The target was the bacterial Fe-S metabolism protein SufE.

Target sequence: METVNERIDQIVEEFVDLDGREKLELLLDFANRLPPLSADYLAKKENEDRRVHECQTSVFLWPEITDGSMQLVAEVAEEAPTVKGFVAILSEAVASRPQTEAQELPDDLLEKMGLADVLGMLRSRGLRAIVSRVRRELIDAE

Starting minibinder sequence: MSEEERERLRRLVEALKFLAEQNPKHLKIAANFQKHLDAGEPKSDFNLQKAKRAIRMNKKAREKFPDLLQ

A model of the two together, with the target as the first chain:
């Protein structure tokens, strides 16, 4: 089926023809699809340091490998739907793909989507840190 | 594929063709789902969500195909 790179290219295609307001609306649509944490992950949240400290927004990430397949579980503060939408995009891009495709997550995803101009410098820095951390942890996971 | 699933897929293809009249970028995904319907090829969950998203994000498509919104 679609590789991580193919999924990323198709998502970028959804964004590039949109103006700034339309991009934000699309991010909101993605945000609505990010599932809430299960009880198991709520317990992990209390006991593990999974917060992305580079972000002012409360973001918790669990990039994981199960039977060689990638999954990204996450929680993002409701007051930041643009960050939540971006995290949801990462989750959909890697879902159920082989760990070997973790390298296909681009460091410049935000720029490819044309979001850097829409979100401003501080928000963009936080989102780039999120991409870098997800990519690194999926590559390095057992 | 169930009769219900096949009918939903027909509706989805109809909606994608409607979108393609406005923006040709939807032509490929409409054709892919038409092939899925005609030949019984497996559909991609990723492409299904992309198609549904395109419908949700288009005001005229939401009005014409409300049954395809979640």
């Amino acid at each position: 089926m679609e590789t991580v790179n193919e999924r990323i290219d198709q998502i970028v295609e959804e964004f590039v023809d949109l103006d700034g307001r339309e991009k934000l609306e699309l991010l909101l649509d993605f945000a609505n699809r990010l599932p809430p944490l299960s009880a198991d992950y709520l317990a992990k949240k209390e006991n593990e340091d999974r917060r992305v400290h580079e972000c002012q927004t409360s973001v918790f990430l669990w990039p994981e490998i199960t039977d060689g397949s990638m999954q990204l579980v996450a929680e993002v503060a409701e007051e930041a739907p643009t960050v939540k939408g971006f995290v949801a995009i990462l989750s959909e891009a890697v879902a159920s793909r082989p760990q070997t495709e973790a390298q296909e997550l681009p460091d410049d995803l935000l720029e490819k989507m044309g979001l850097a101009d829409v979100l401003g410098m501080l928000r963009s820095r936080g989102l780039r840190a999120i991409v870098s951390r997800v990519r690194r942890e999926l590559i390095d996971a057992e | 594929m169930s009769e219900e699933e096949r009918e939903r897929l027909r509706r989805l293809v109809e909606a994608l063709k409607f979108l393609a009249e406005q923006n040709p970028k939807h032509l490929k995904i409409a054709a892919n789902f038409q092939k899925h319907l005609d030949a019984g090829e497996p559909k991609s969950d990723f492409n299904l969500q992309k198609a549904k998203r395109a419908i949700r994000m288009n005001k005229k498509a939401r009005e014409k195909f409300p049954d395809l919104l979640q």

All structures and effects on binding described here were computed predictions, plausible estimates rather than measurements.

## Step 1: K25R/F46V/Q49N/K50A

The binder swaps K25R/F46V/Q49N/K50A sharply decreased predicted affinity relative to the starting design, which remained the baseline. On binder helix 3, F46 had packed against target E2, R7, Q10 and I11, Q49 had hydrogen-bonded to target R33, and K50 had paired with target E13. K25, on helix 2, had only grazed the target. The variant could not be placed reliably, and no single swap could be blamed.

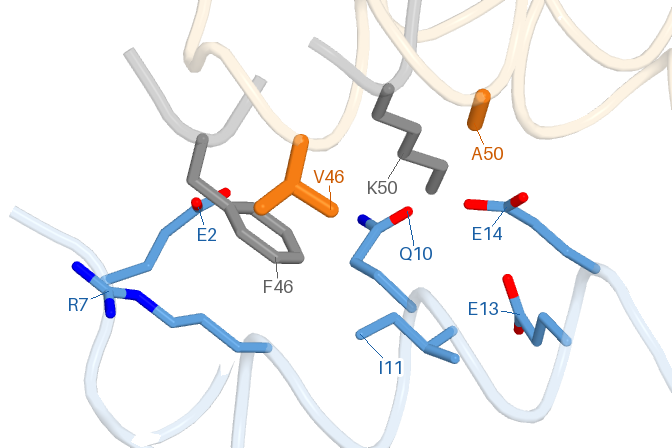
F46V and K50A, with old side chains in gray, new ones in orange, and target E2, R7, Q10, I11, E13 and E14 in blue. These views use one predicted model apiece and draw its polar contacts as dashes; the text goes by what most predictions agree on, which may be fewer bonds.

## Step 2: M57Y

M57Y, on helix 3, was predicted to be severely damaging. The methionine had rested against target E25, L26 and D29, whereas tyrosine gave no dependable binding mode. This patch may accommodate a flexible chain better than a bulky, rigid ring.

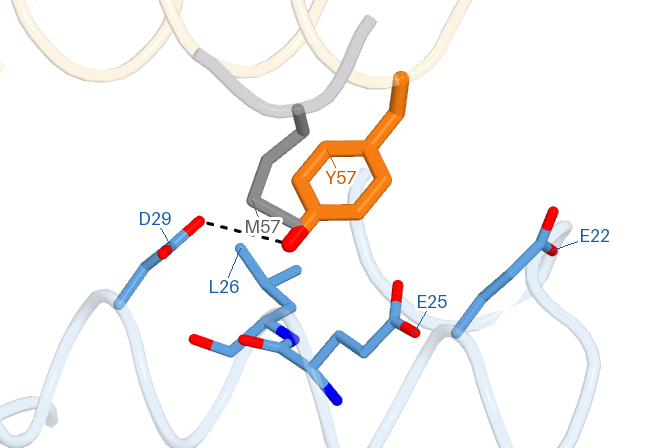
M57Y with target E22, E25, L26 and D29.

## Step 3: N23H

The loop swap N23H was predicted to be tolerated, with no clear gain, and was not kept. Asparagine had only brushed target D17 and histidine made no lasting contact, suggesting a peripheral position.

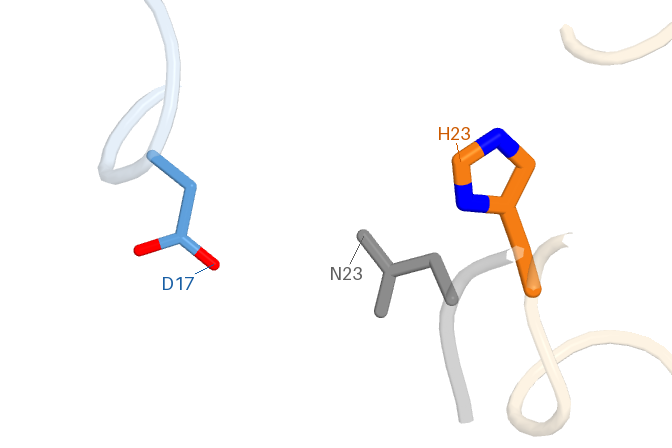
N23H with target D17.

## Step 4: K25R/Q49D/R53P/M57R

With K25R/Q49D/R53P/M57R, predicted affinity decreased steeply. Binder R53, on helix 3, had formed salt bridges with target E14 and E92 while lying against L26 and F30. Proline cannot form those bridges and tends to disrupt helices, while M57R put a charge where methionine had met target L26. Any of the swaps could have contributed, and no trustworthy complex emerged.

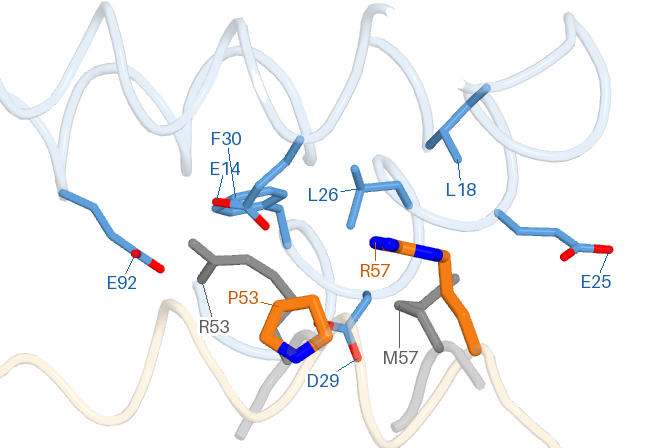
R53P and M57R overlaid on the baseline pose, with target E14, L18, E25, L26, D29, F30 and E92.

## Step 5: Q49E

Q49E, on helix 3, increased predicted affinity and entered the baseline. The glutamine's hydrogen bond to target R33 became a salt bridge, with packing against that arginine preserved. The charge pairing presumably outweighed repulsion from nearby target D29. Elsewhere, binder R53 no longer sat close to target R33, and binder K50 stopped packing against target Q10.

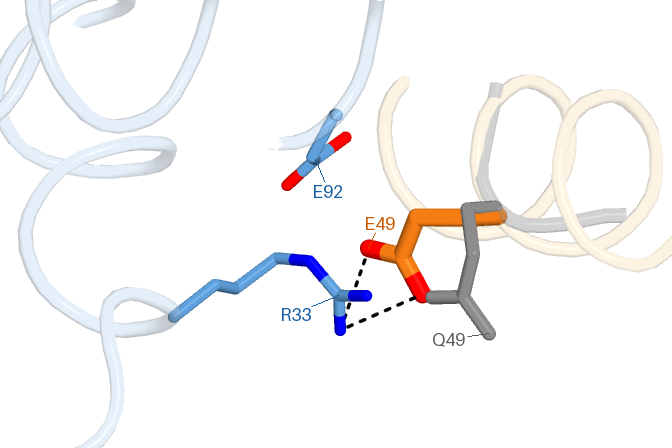
Q49E with target R33 and E92.

## Step 6: I29K

I29K, on helix 2, left predicted affinity essentially unchanged, and the baseline stood. Isoleucine had made no persistent target contact, and lysine only just reached target Q10. Binder K50 traded its hydrogen bond to Q10 for packing there and a salt bridge with target E14, while binder R53 again neared target R33. These shifts may have cancelled out.

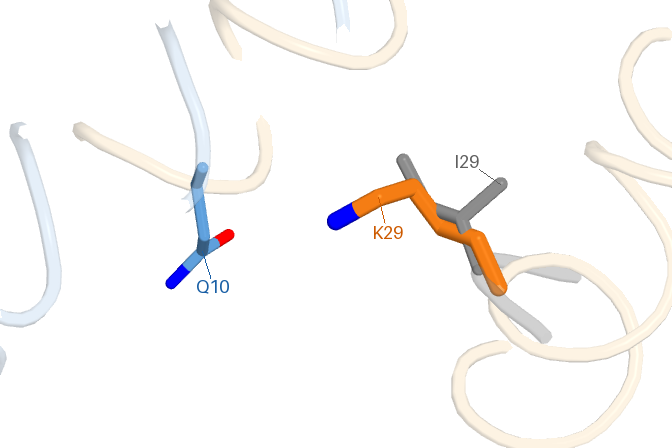
I29K with target Q10.

## Step 7: L12Y/F46W/M57K

L12Y/F46W/M57K was predicted to be highly damaging, and the binder's placement became uncertain. L12, on helix 1, had lacked stable target contacts, making the other swaps likelier causes. Tryptophan may have been too large for the site by target R7 and I11, and lysine may have packed less well than methionine against target L26.

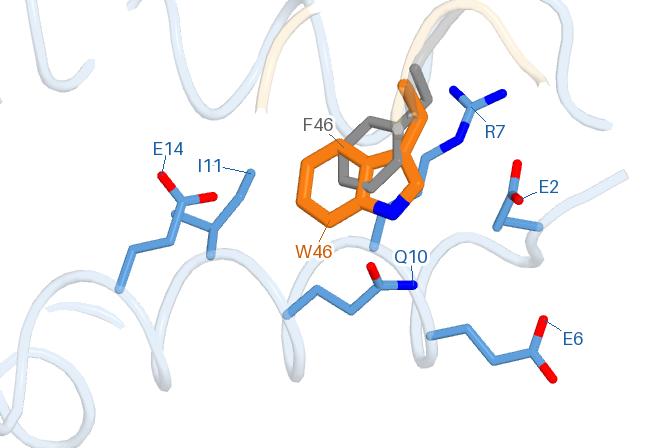
F46W overlaid on the baseline pose, with target E2, E6, R7, Q10, I11 and E14.

## Step 8: F46Q/E49D/R53Y

The helix 3 swaps F46Q/E49D/R53Y greatly decreased predicted affinity. Together they removed the ring lying on target I11, shortened the acid paired with target R33, and eliminated the charge bridging target E14 and E92. No reliable complex was obtained, and their contributions could not be separated.

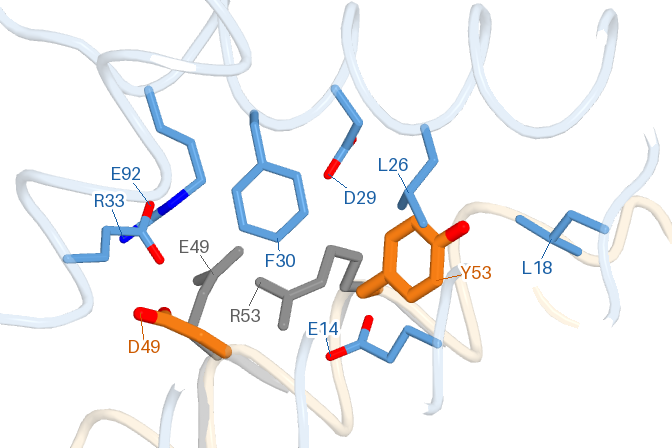
R53Y and E49D overlaid on the baseline pose, with target E14, L18, L26, D29, F30, R33 and E92.

## Step 9: L12F/I29K/N32E/H36N

L12F/I29K/N32E/H36N was predicted to be advantageous, and all four swaps were carried forward. Binder K29 now hydrogen-bonded to target Q10. Binder K50 shifted its hydrogen bond to the Q10 backbone, packed against that residue and gained a salt bridge with target E14. F12 on helix 1, and E32 and N36 on helix 2, made no sustained target contact. Since I29K alone had been neutral, its companions may have helped indirectly, perhaps by positioning the lysine.

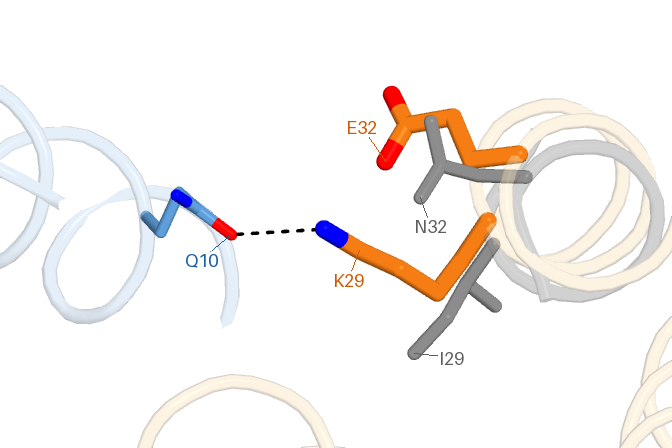
I29K and N32E with target Q10.

## Step 10: E4A/K52M/D67E

E4A/K52M/D67E decreased predicted affinity and was dropped. These positions, on helices 1, 3 and 4 respectively, had no consistent target contact before or after. Binder K50 lost its packing against target E14, but the contacts offered no clear explanation.

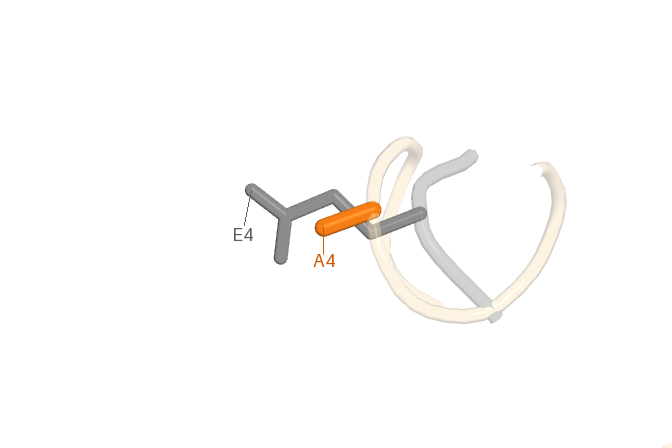
E4A, with no target residue close enough to be drawn.

## Step 11: K50E

The helix 3 charge reversal K50E was predicted to be damaging. Lysine had hydrogen-bonded to the backbone of target Q10 and formed salt bridges with E13 and E14. Glutamate lost these interactions and lay against E14, where like charges probably repelled. Packing was also lost between binder F46 and target E2, and between binder R53 and target L26.

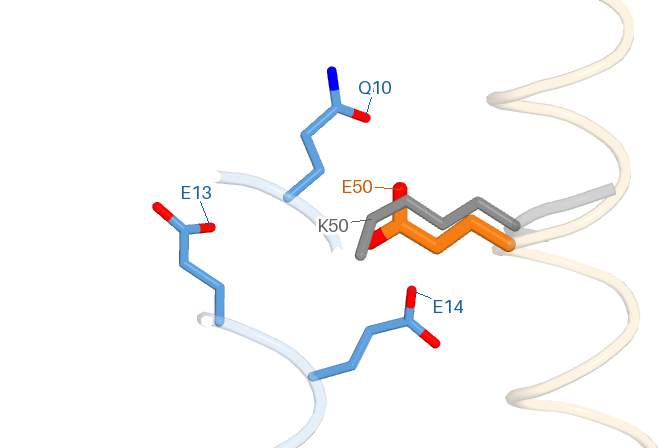
K50E with target Q10, E13 and E14.

## Step 12: E4A/K43M/P66A

With E4A/K43M/P66A, predicted affinity increased, giving a new baseline. None of these positions, in helix 1, a loop and helix 4 respectively, steadily touched the target before or after. Binder F46 gained packing against target E92, while binder E49 and K50 stopped packing against target R33 and E14, respectively. These contacts did not readily explain the gain, which may have arisen within the binder's own fold.

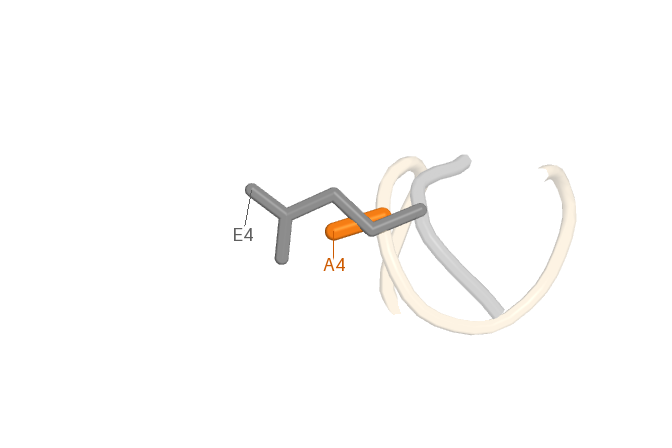
The E4A site, with no target residue near enough to show.

## Step 13: F46L

F46L alone caused a large decrease in predicted affinity. Phenylalanine had nestled among target E2, R7, Q10, I11 and E92, and with leucine no convincing bound arrangement remained. Hydrophobicity alone therefore seemed insufficient, and the broad, flat ring probably mattered.

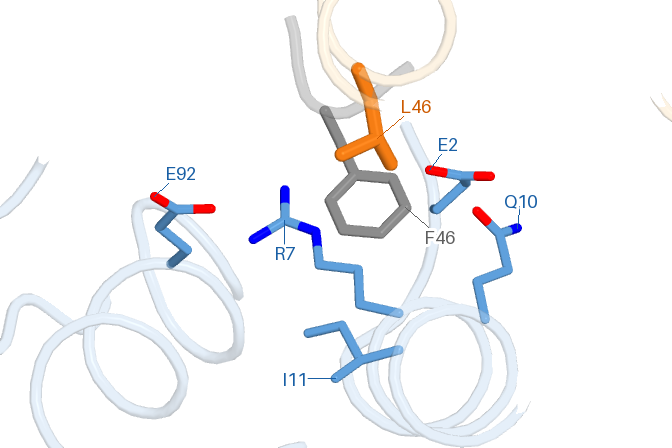
F46L with target E2, R7, Q10, I11 and E92.

## Step 14: K29F/F46H/E49Q/R56Y

K29F/F46H/E49Q/R56Y was predicted to be strongly damaging, leaving the complex poorly defined. The swaps removed the lysine bonded to target Q10 and the helix 3 arginine paired with target D29, and put a smaller, more polar ring at binder position 46. Binder E49 had by then only skimmed target R33 and E92, so its reversion may have mattered less.

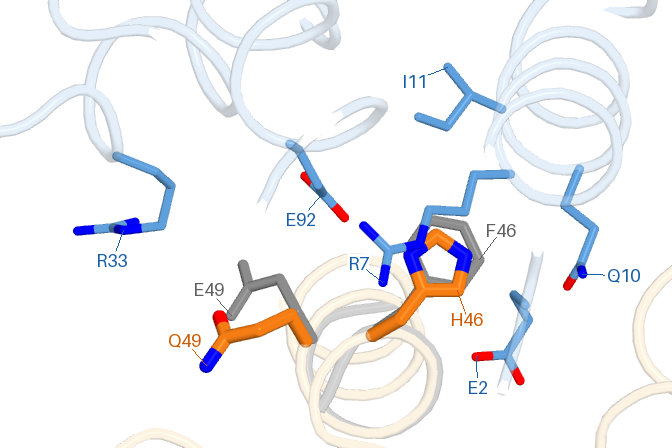
F46H and E49Q overlaid on the baseline pose, with target E2, R7, Q10, I11, R33 and E92.

## Step 15: K25R/K29I/K50L

After K25R/K29I/K50L, predicted affinity decreased. Binder L50 still packed against target Q10, but both lysine hydrogen bonds to that residue disappeared, as did the salt bridge with target E14. Binder R25 stayed marginal, binder F46 lost its packing against target E92, and binder E49 sat near that like charge. The missing polar interactions were a plausible cause.

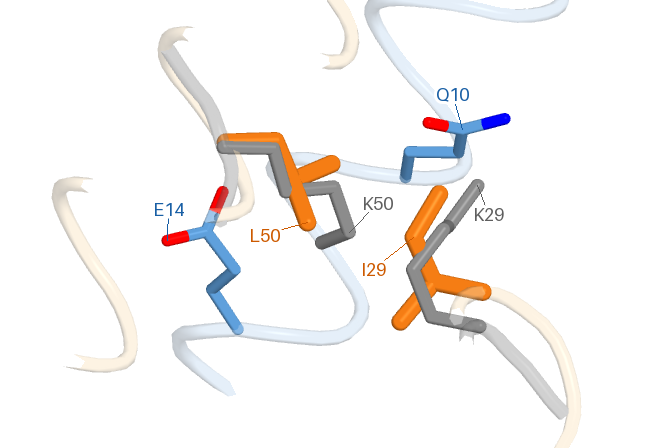
K50L and K29I with target Q10 and E14.

## Step 16: F46L/E49Q/R53K/M57I

F46L/E49Q/R53K/M57I decreased predicted affinity drastically, and no credible placement was found. Binder R53 had spanned target E14 and E92, which lysine might do less well, and branched isoleucine might fit poorly against target L26. However, F46L had been severely damaging by itself, so the other swaps could not be judged.

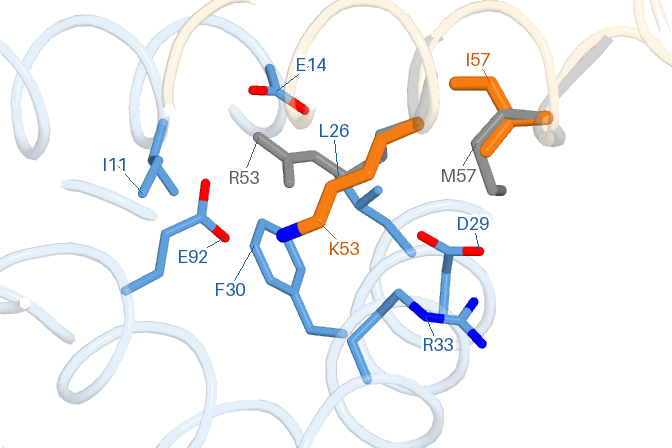
R53K and M57I overlaid on the baseline pose, with target I11, E14, L26, D29, F30, R33 and E92.

## Final design

The best design came from step 12 and carried E4A/L12F/I29K/N32E/H36N/K43M/Q49E/P66A. Its predicted affinity was far above that of the starting design, and its interface was modelled with confidence.

Final sequence: MSEAERERLRRFVEALKFLAEQNPKHLKKAAEFQKNLDAGEPMSDFNLEKAKRAIRMNKKAREKFADLLQ

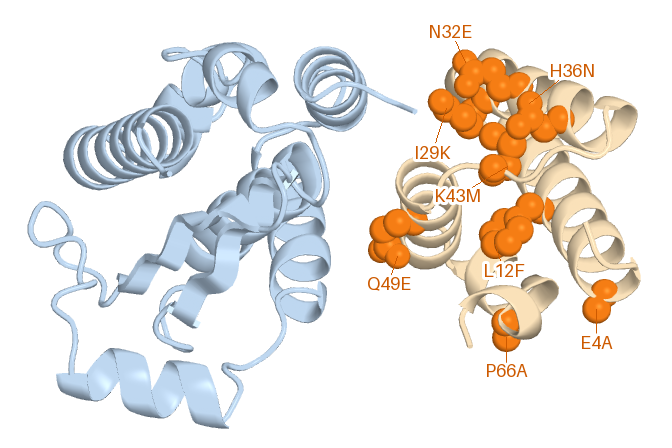
The final complex, with the target in pale blue, the binder in pale orange, and side chains that differ from the start as orange spheres.

## What the predictions favored

The predictions favored a binder whose helix 3 combined closely fitted packing with positive charges facing a largely acidic surface. Single swaps supported phenylalanine at binder position 46, against target R7, Q10 and I11; methionine at 57, against target E25, L26 and D29; and lysine at 50, beside target Q10 and E14. Glutamate was preferred to glutamine at 49, although its salt bridge with target R33 did not persist.

Binder R53 paired with target E14 and E92 and covered L26 and F30, while binder R56 paired with target D29. Both arginines appeared worth keeping, though neither was swapped alone. Hydrogen bonds from binder S44 and N47 to target E2, and from binder K29 to target Q10, completed the interface.

The predictions argued most directly against leucine at binder position 46, tyrosine at 57 and a negative charge at 50. Every variant that replaced F46, R53 or M57, whether alone or in combination, had much lower predicted affinity.